Student: The target is large ribosomal subunit protein bL21 from the Microgenomates group: MKYAVMAISGSQYLVEESKQYTVDRLKAKEGDKLNSNQVLLIVDDKSVKIGQPLVKDAKIEYKVIKHYKGKKLRVFTYKAKSRYRRRIGFRPYLTDIQILKISTATKAKK

The starting binder is a nanobody: DVQLVESGGGLVNPGGSLRLSCAASGRTSRIATMGWFRQAPGKEREFVVAITIIPGYQDAVSLEGRFTISRDNAKNTVYLQINSLRPEDTAVYYCASSGPGRRLLSESPEDYDYWGQGTLVTVSS

Backbone model:
Amino acid sequence: MKYAVMAISGSQYLVEESKQYTVDRLKAKEGDKLNSNQVLLIVDDKSVKIGQPLVKDAKIEYKVIKHYKGKKLRVFTYKAKSRYRRRIGFRPYLTDIQILKISTATKAKK
Amino acid sequence: DVQLVESGGGLVNPGGSLRLSCAASGRTSRIATMGWFRQAPGKEREFVVAITIIPGYQDAVSLEGRFTISRDNAKNTVYLQINSLRPEDTAVYYCASSGPGRRLLSESPEDYDYWGQGTLVTVSS
């Protein structure tokens, strides 16, 4: 079983190759393929690489699937101050991504 | 399916401390985050603390320094330590868990898949 913890859009996610995830809105265009080095952990069966804080030479390739507006979020879970958002409203913008590949340079030696 | 069972609630004096426990059972291998929320009478559910359950990756976030969280992965249990208790800490405390595909350590209730029944903490005035 191969998985990683990646940091993206200000949050962290437990991700696996080929799976889709919903994250806070990214700037990239739908269809873009991107690489991230914001990798905090990689687990590949019995091999565990723990970042300090990042896993050295790690890379996660992902594809931007679509951007959209999500369900309204409760502001109190954020600040406990409803006044903060009453003038502008709160409508979360989200991006679905698909993880394409999780790799590290150490896998280059076979 | 995950089942969460809280314990440790009760009546405490101001300035005291309390330790809450949340034991997870069922399909616990898919848990990535466990956390605590609270709901006081007439108020919305509020984030308190969360911790990662991922082997090899330890991180936690709390509302403020009086709240600390720890885990015992062998027992599938997390603990919330509440120090310097105040009357405004009176609430029902809910344990929550989330799996892959959710934000780790989220402060939003919508990112949690399973919830316990809650345990009442009362701080006398």

How does it sit?

Tutor: Every structure and outcome here is predicted rather than measured. Numbering is sequential along each chain, not an antibody scheme. In the binder's CDR3 loop, Leu104 rests against target Val5, Gln12 and Tyr13, with a backbone-to-backbone hydrogen bond to Gln12. Binder Arg103 lies along target Ser11 and Tyr13 and forms a salt bridge with Asp24, while binder Pro100 and Glu110 meet target Leu14 and Leu73, respectively.

In CDR2, Ile54 touches target Leu14, and Tyr57 covers target Val5, Leu40 and Leu41 while hydrogen-bonding to Gln12. Framework Glu44 contacts target Phe76.

Student: Where does mutating binder leucine 104 to asparagine land relative to this parent?

Tutor: Far below it in the prediction, so leucine stays. The variant has no reliable placement. A polar amide probably suits the hydrophobic surface of target Val5 and Tyr13 poorly.

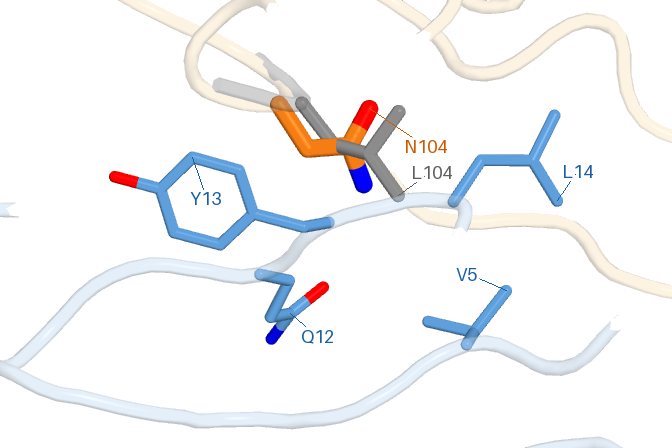
Leucine 104 (gray) to asparagine (orange), overlaid on the parent's pose beside target Val5, Gln12, Tyr13 and Leu14 (blue). The close-ups each come from a single predicted structure, whose polar contacts are dashed; a bond that most other predictions lack is treated as absent in the text.

Student: Would tyrosine 57 to arginine be a gain or a loss?

Tutor: A predicted gain, making this the parent. Arginine keeps the hydrogen bond to target Gln12 but gives up the ring's packing. The binder shifts: its Ile54 moves from target Leu14 to Leu41, its Arg30 reaches target Glu16, and its Gly101 forms a backbone hydrogen bond with target Leu14. The benefit may come from this repositioning.

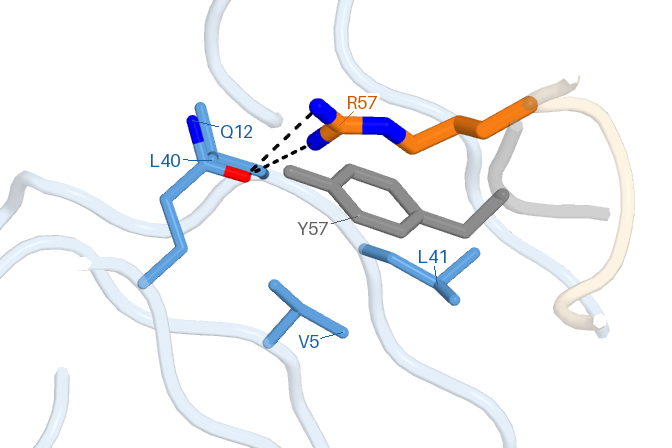
Tyrosine 57 to arginine, with target Val5, Gln12, Leu40 and Leu41.

Student: Does binding rise with isoleucine 54 to methionine, proline 100 to aspartate and glycine 101 to leucine together?

Tutor: No, predicted binding falls sharply, and the parent stays. The original residues contact target Leu41 and Leu14, whereas the variant cannot be placed with confidence. This step alone cannot assign the blame.

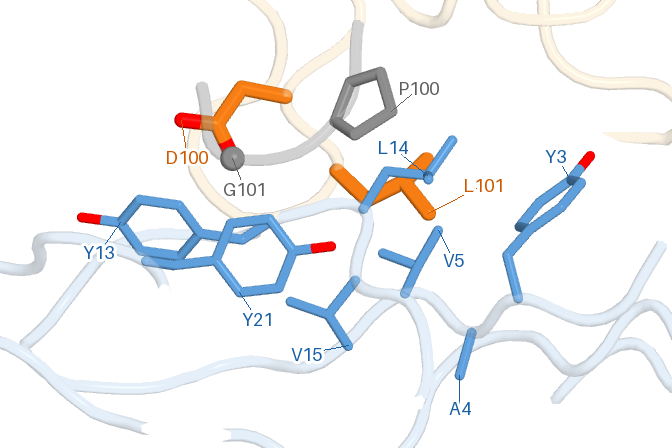
Proline 100 to aspartate and glycine 101 to leucine, overlaid on the parent's pose near target Tyr13, Leu14 and Tyr21.

Student: Where does arginine 30 to valine, in CDR1, land?

Tutor: Below the parent, as modelled. Valine still touches target Met1 but loses the packing and salt bridge with Glu16, suggesting that arginine's reach and charge matter.

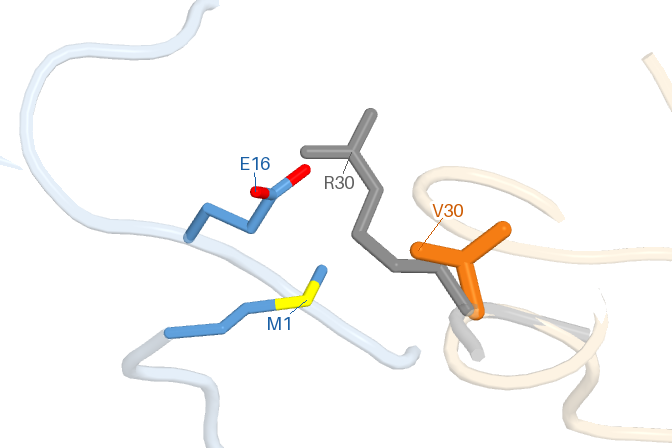
Arginine 30 to valine, with target Met1 and Glu16.

Student: Is arginine 103 to tryptophan a gain or a loss?

Tutor: A large predicted loss, with no dependable pose. A bulky neutral ring cannot replace the salt bridge to target Asp24, and may fit poorly along Ser11 and Tyr13.

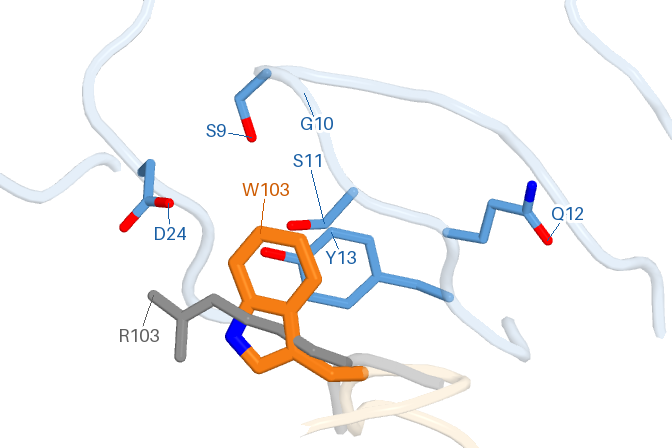
Arginine 103 to tryptophan, overlaid on the parent's pose near target Ser11, Tyr13 and Asp24.

Student: Does binding rise after alanine 32 to isoleucine, in CDR1?

Tutor: No, computed binding drops steeply. Either residue touches target Leu14, but binder Pro100 now loses that leucine, and binder Arg30 loses its packing against target Met1 and Glu16. The extra bulk seems to displace its neighbours.

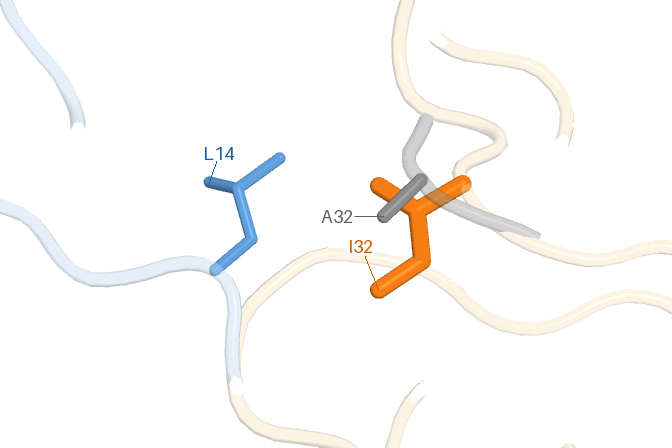
Alanine 32 to isoleucine, with target Leu14.

Student: How does leucine 104 to isoleucine compare with the parent?

Tutor: It ranks above it in the prediction and is carried forward. In the parent's pose, leucine contacts only target Gln12. Isoleucine keeps that contact and its backbone hydrogen bond while regaining target Val5 and Tyr13. Branching nearer the backbone apparently fits this hydrophobic patch better.

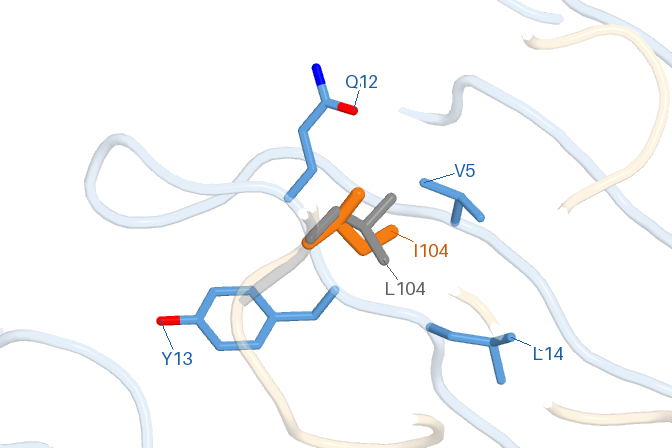
Leucine 104 to isoleucine, with target Val5, Gln12, Tyr13 and Leu14.

Student: Would arginine 57 to histidine help or hurt?

Tutor: It is predicted to hurt, so arginine stays. The hydrogen bond to target Gln12 disappears, and the shorter histidine only grazes Gln12 and Leu40, seemingly offering little in return.

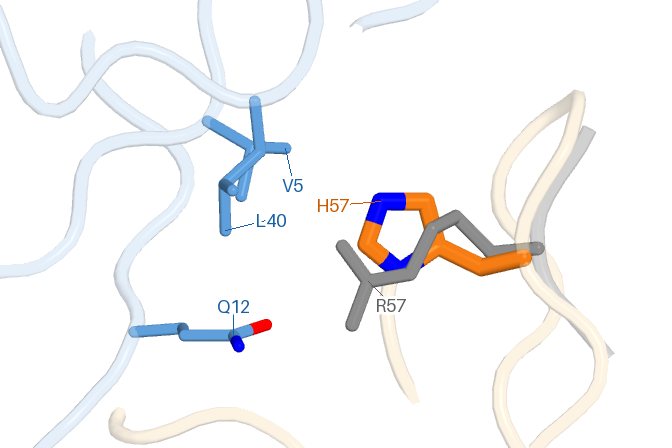
Arginine 57 to histidine, with target Val5, Gln12 and Leu40.

Student: Does arginine 102 to lysine, in CDR3, raise binding?

Tutor: No, predicted binding stays about flat, and the parent is retained. Arginine only brushes target Gln12, Tyr13 and Leu14, and lysine the first two, so a swap that preserves charge probably disturbs little.

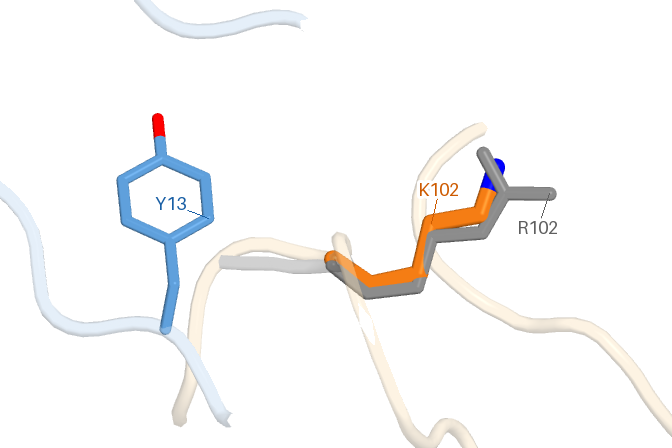
Arginine 102 to lysine, with target Tyr13.

Student: Where does proline 100 to tryptophan land?

Tutor: Far below the parent, by prediction. Tryptophan keeps target Leu14 and adds Met1, Tyr3 and Glu16, but binder Arg30 loses its packing against that glutamate. The ring may compete for space, and the loop may miss proline's rigidity. More contact need not mean a better fit.

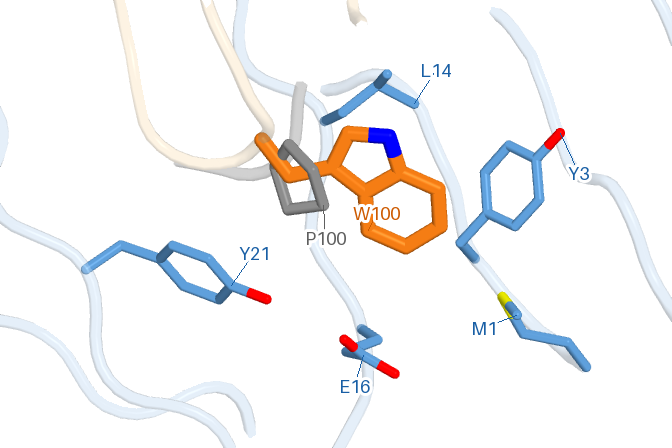
Proline 100 to tryptophan, with target Met1, Tyr3, Leu14, Glu16 and Tyr21.

Student: Is glycine 99 to proline, also in CDR3, a gain or a loss?

Tutor: A heavy computed loss. Glycine's faint contact with target Leu14 disappears and the binder shifts. Its Ile54 gains that leucine, but its Ala32 loses it, and its Arg30 no longer lies against target Met1 and Glu16. Proline probably restricts a backbone shape the loop needs.

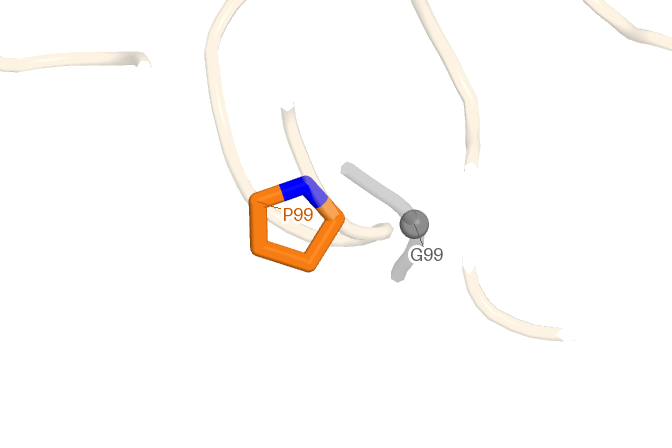
Glycine 99 to proline, with no target residue near enough to draw.

Student: Does binding rise with glycine 101 to leucine alone?

Tutor: No, it is predicted to fall sharply. Glycine hydrogen-bonds to the backbone of target Leu14, while the variant finds no convincing pose. A large side chain may block that close approach. This mutation could account for the earlier triple's result, though that does not clear the other two.

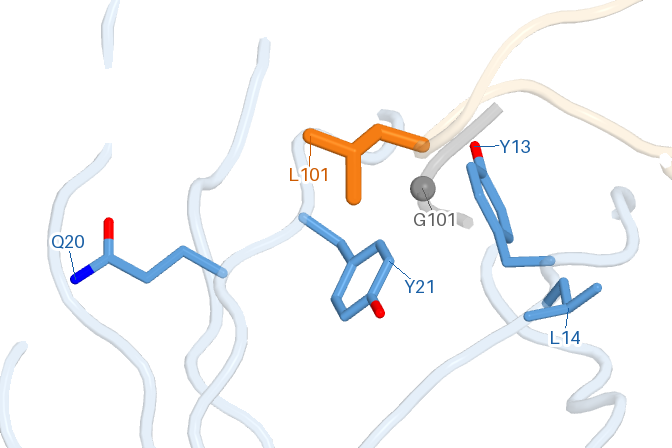
Glycine 101 to leucine, overlaid on the parent's pose near target Tyr13, Leu14, Gln20 and Tyr21.

Student: Where do serine 29 to lysine, proline 100 to leucine and arginine 102 to histidine land together?

Tutor: Far below the parent, as modelled. In CDR1, residue 29 trades a light touch on target Tyr3 for packing against Met1. Binder Leu100 keeps target Leu14 and adds Val15 and Glu16, while binder His102 remains peripheral. These contacts do not explain the drop; losing proline is a plausible but unisolated cause.

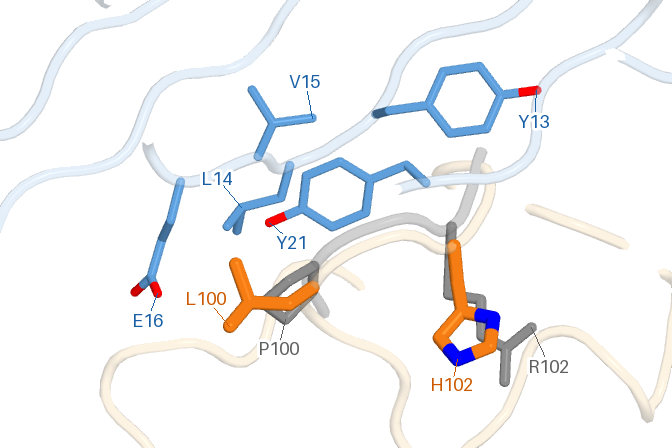
Proline 100 to leucine and arginine 102 to histidine, with target Tyr13, Leu14, Val15 and Glu16.

Student: Would serine 29 to arginine, arginine 57 to asparagine and serine 108 to alanine be a gain or a loss?

Tutor: A predicted gain, and all three enter the parent. Binder Arg29 settles against target Met1, whereas serine only skimmed Tyr3. Binder Asn57 gives up the hydrogen bond to target Gln12, and CDR3 residue 108 has no lasting contact either way. The new packing may help, but no mutation can be credited alone.

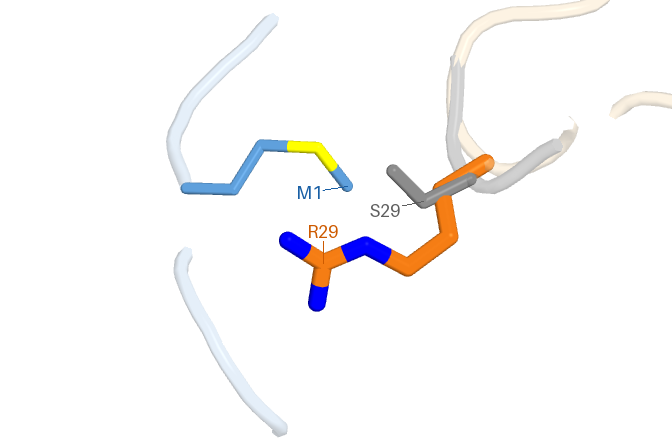
Serine 29 to arginine, with target Met1.

Student: Does binding rise after arginine 30 to isoleucine, proline 55 to leucine and arginine 102 to tyrosine?

Tutor: No, modelled binding falls. Binder residue 30 exchanges target Met1 and the Glu16 salt bridge for Tyr3. In CDR2, residue 55 moves from target Leu41 and Val48 to Val5, while binder Tyr102 stays marginal. The pose shifts, bringing binder Arg29 and Ile54 to target Tyr3. Losing the salt bridge may contribute, as with valine at 30.

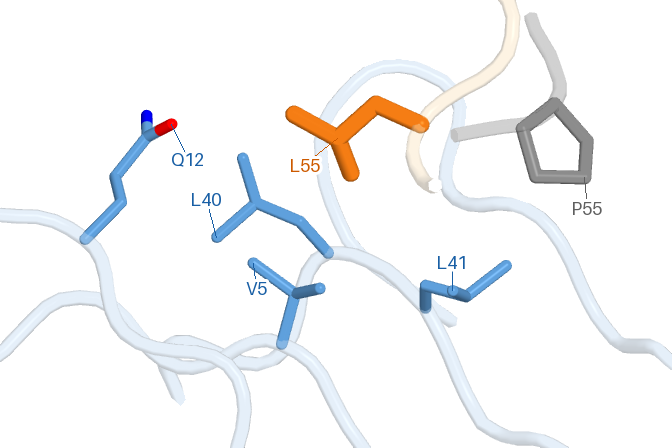
Proline 55 to leucine, with the parent overlaid on the new pose near target Val5, Gln12, Leu40 and Leu41.

Student: Where does glycine 56 to arginine, in CDR2, land?

Tutor: About level in the prediction, so the parent stays. Glycine hardly reaches target Ile50, whereas arginine lies against target Leu40 and Leu41 and hydrogen-bonds to the backbones of Leu40 and Pro53. The cost of immobilising a flexible, charged side chain may offset those contacts.

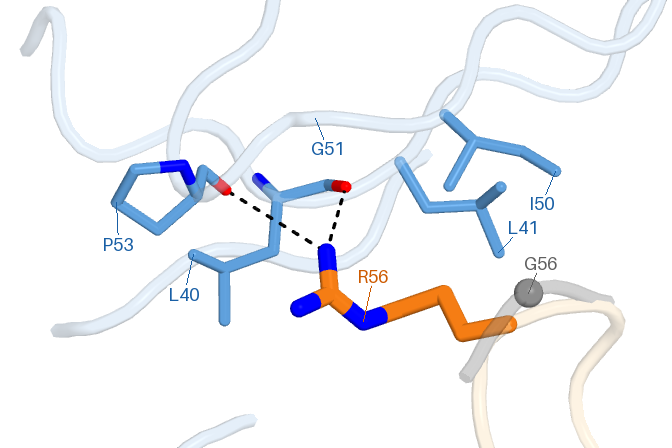
Glycine 56 to arginine, with target Leu40, Leu41, Ile50 and Pro53.

Student: Which design is best overall?

Tutor: The one carrying Arg29, Asn57, Ile104 and Ala108, predicted to bind far better than the start, with a confidently modelled interface: DVQLVESGGGLVNPGGSLRLSCAASGRTRRIATMGWFRQAPGKEREFVVAITIIPGNQDAVSLEGRFTISRDNAKNTVYLQINSLRPEDTAVYYCASSGPGRRILSEAPEDYDYWGQGTLVTVSS

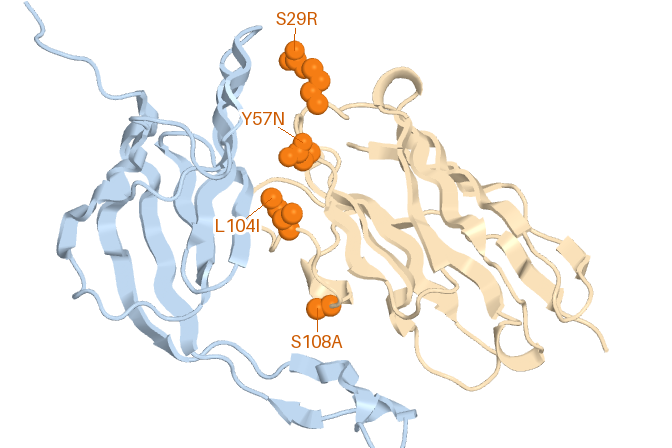
The final complex, with the target pale blue, the binder pale orange and side chains differing from the start as orange spheres.

Student: What does this target want from a binder?

Tutor: The predictions favor a CDR3 that pairs its backbone with target Gln12 and Leu14, through binder residues 104 and 101. They prefer hydrophobic isoleucine at 104 against target Val5 and Tyr13, glycine at 101, arginine at 103 along target Ser11 and Tyr13, and compact Pro100 and Ala32 around target Leu14.

They also favor a long, positive side chain at binder position 30 for target Glu16. In the best design, binder Arg29 adds contact with target Met1, binder Ile54 and Pro55 cover the hydrophobic patch around target Leu41, and framework Glu44 and Glu46 meet target Phe76, Arg87 and Tyr78. Binder positions 56 and 102 tolerate arginine and lysine, respectively, without benefit.

The predictions disfavor a polar residue at binder position 104, proline at 99, loss of the charge at 30, and bulky replacements at 32, 100, 101 or 103, even where they add contacts.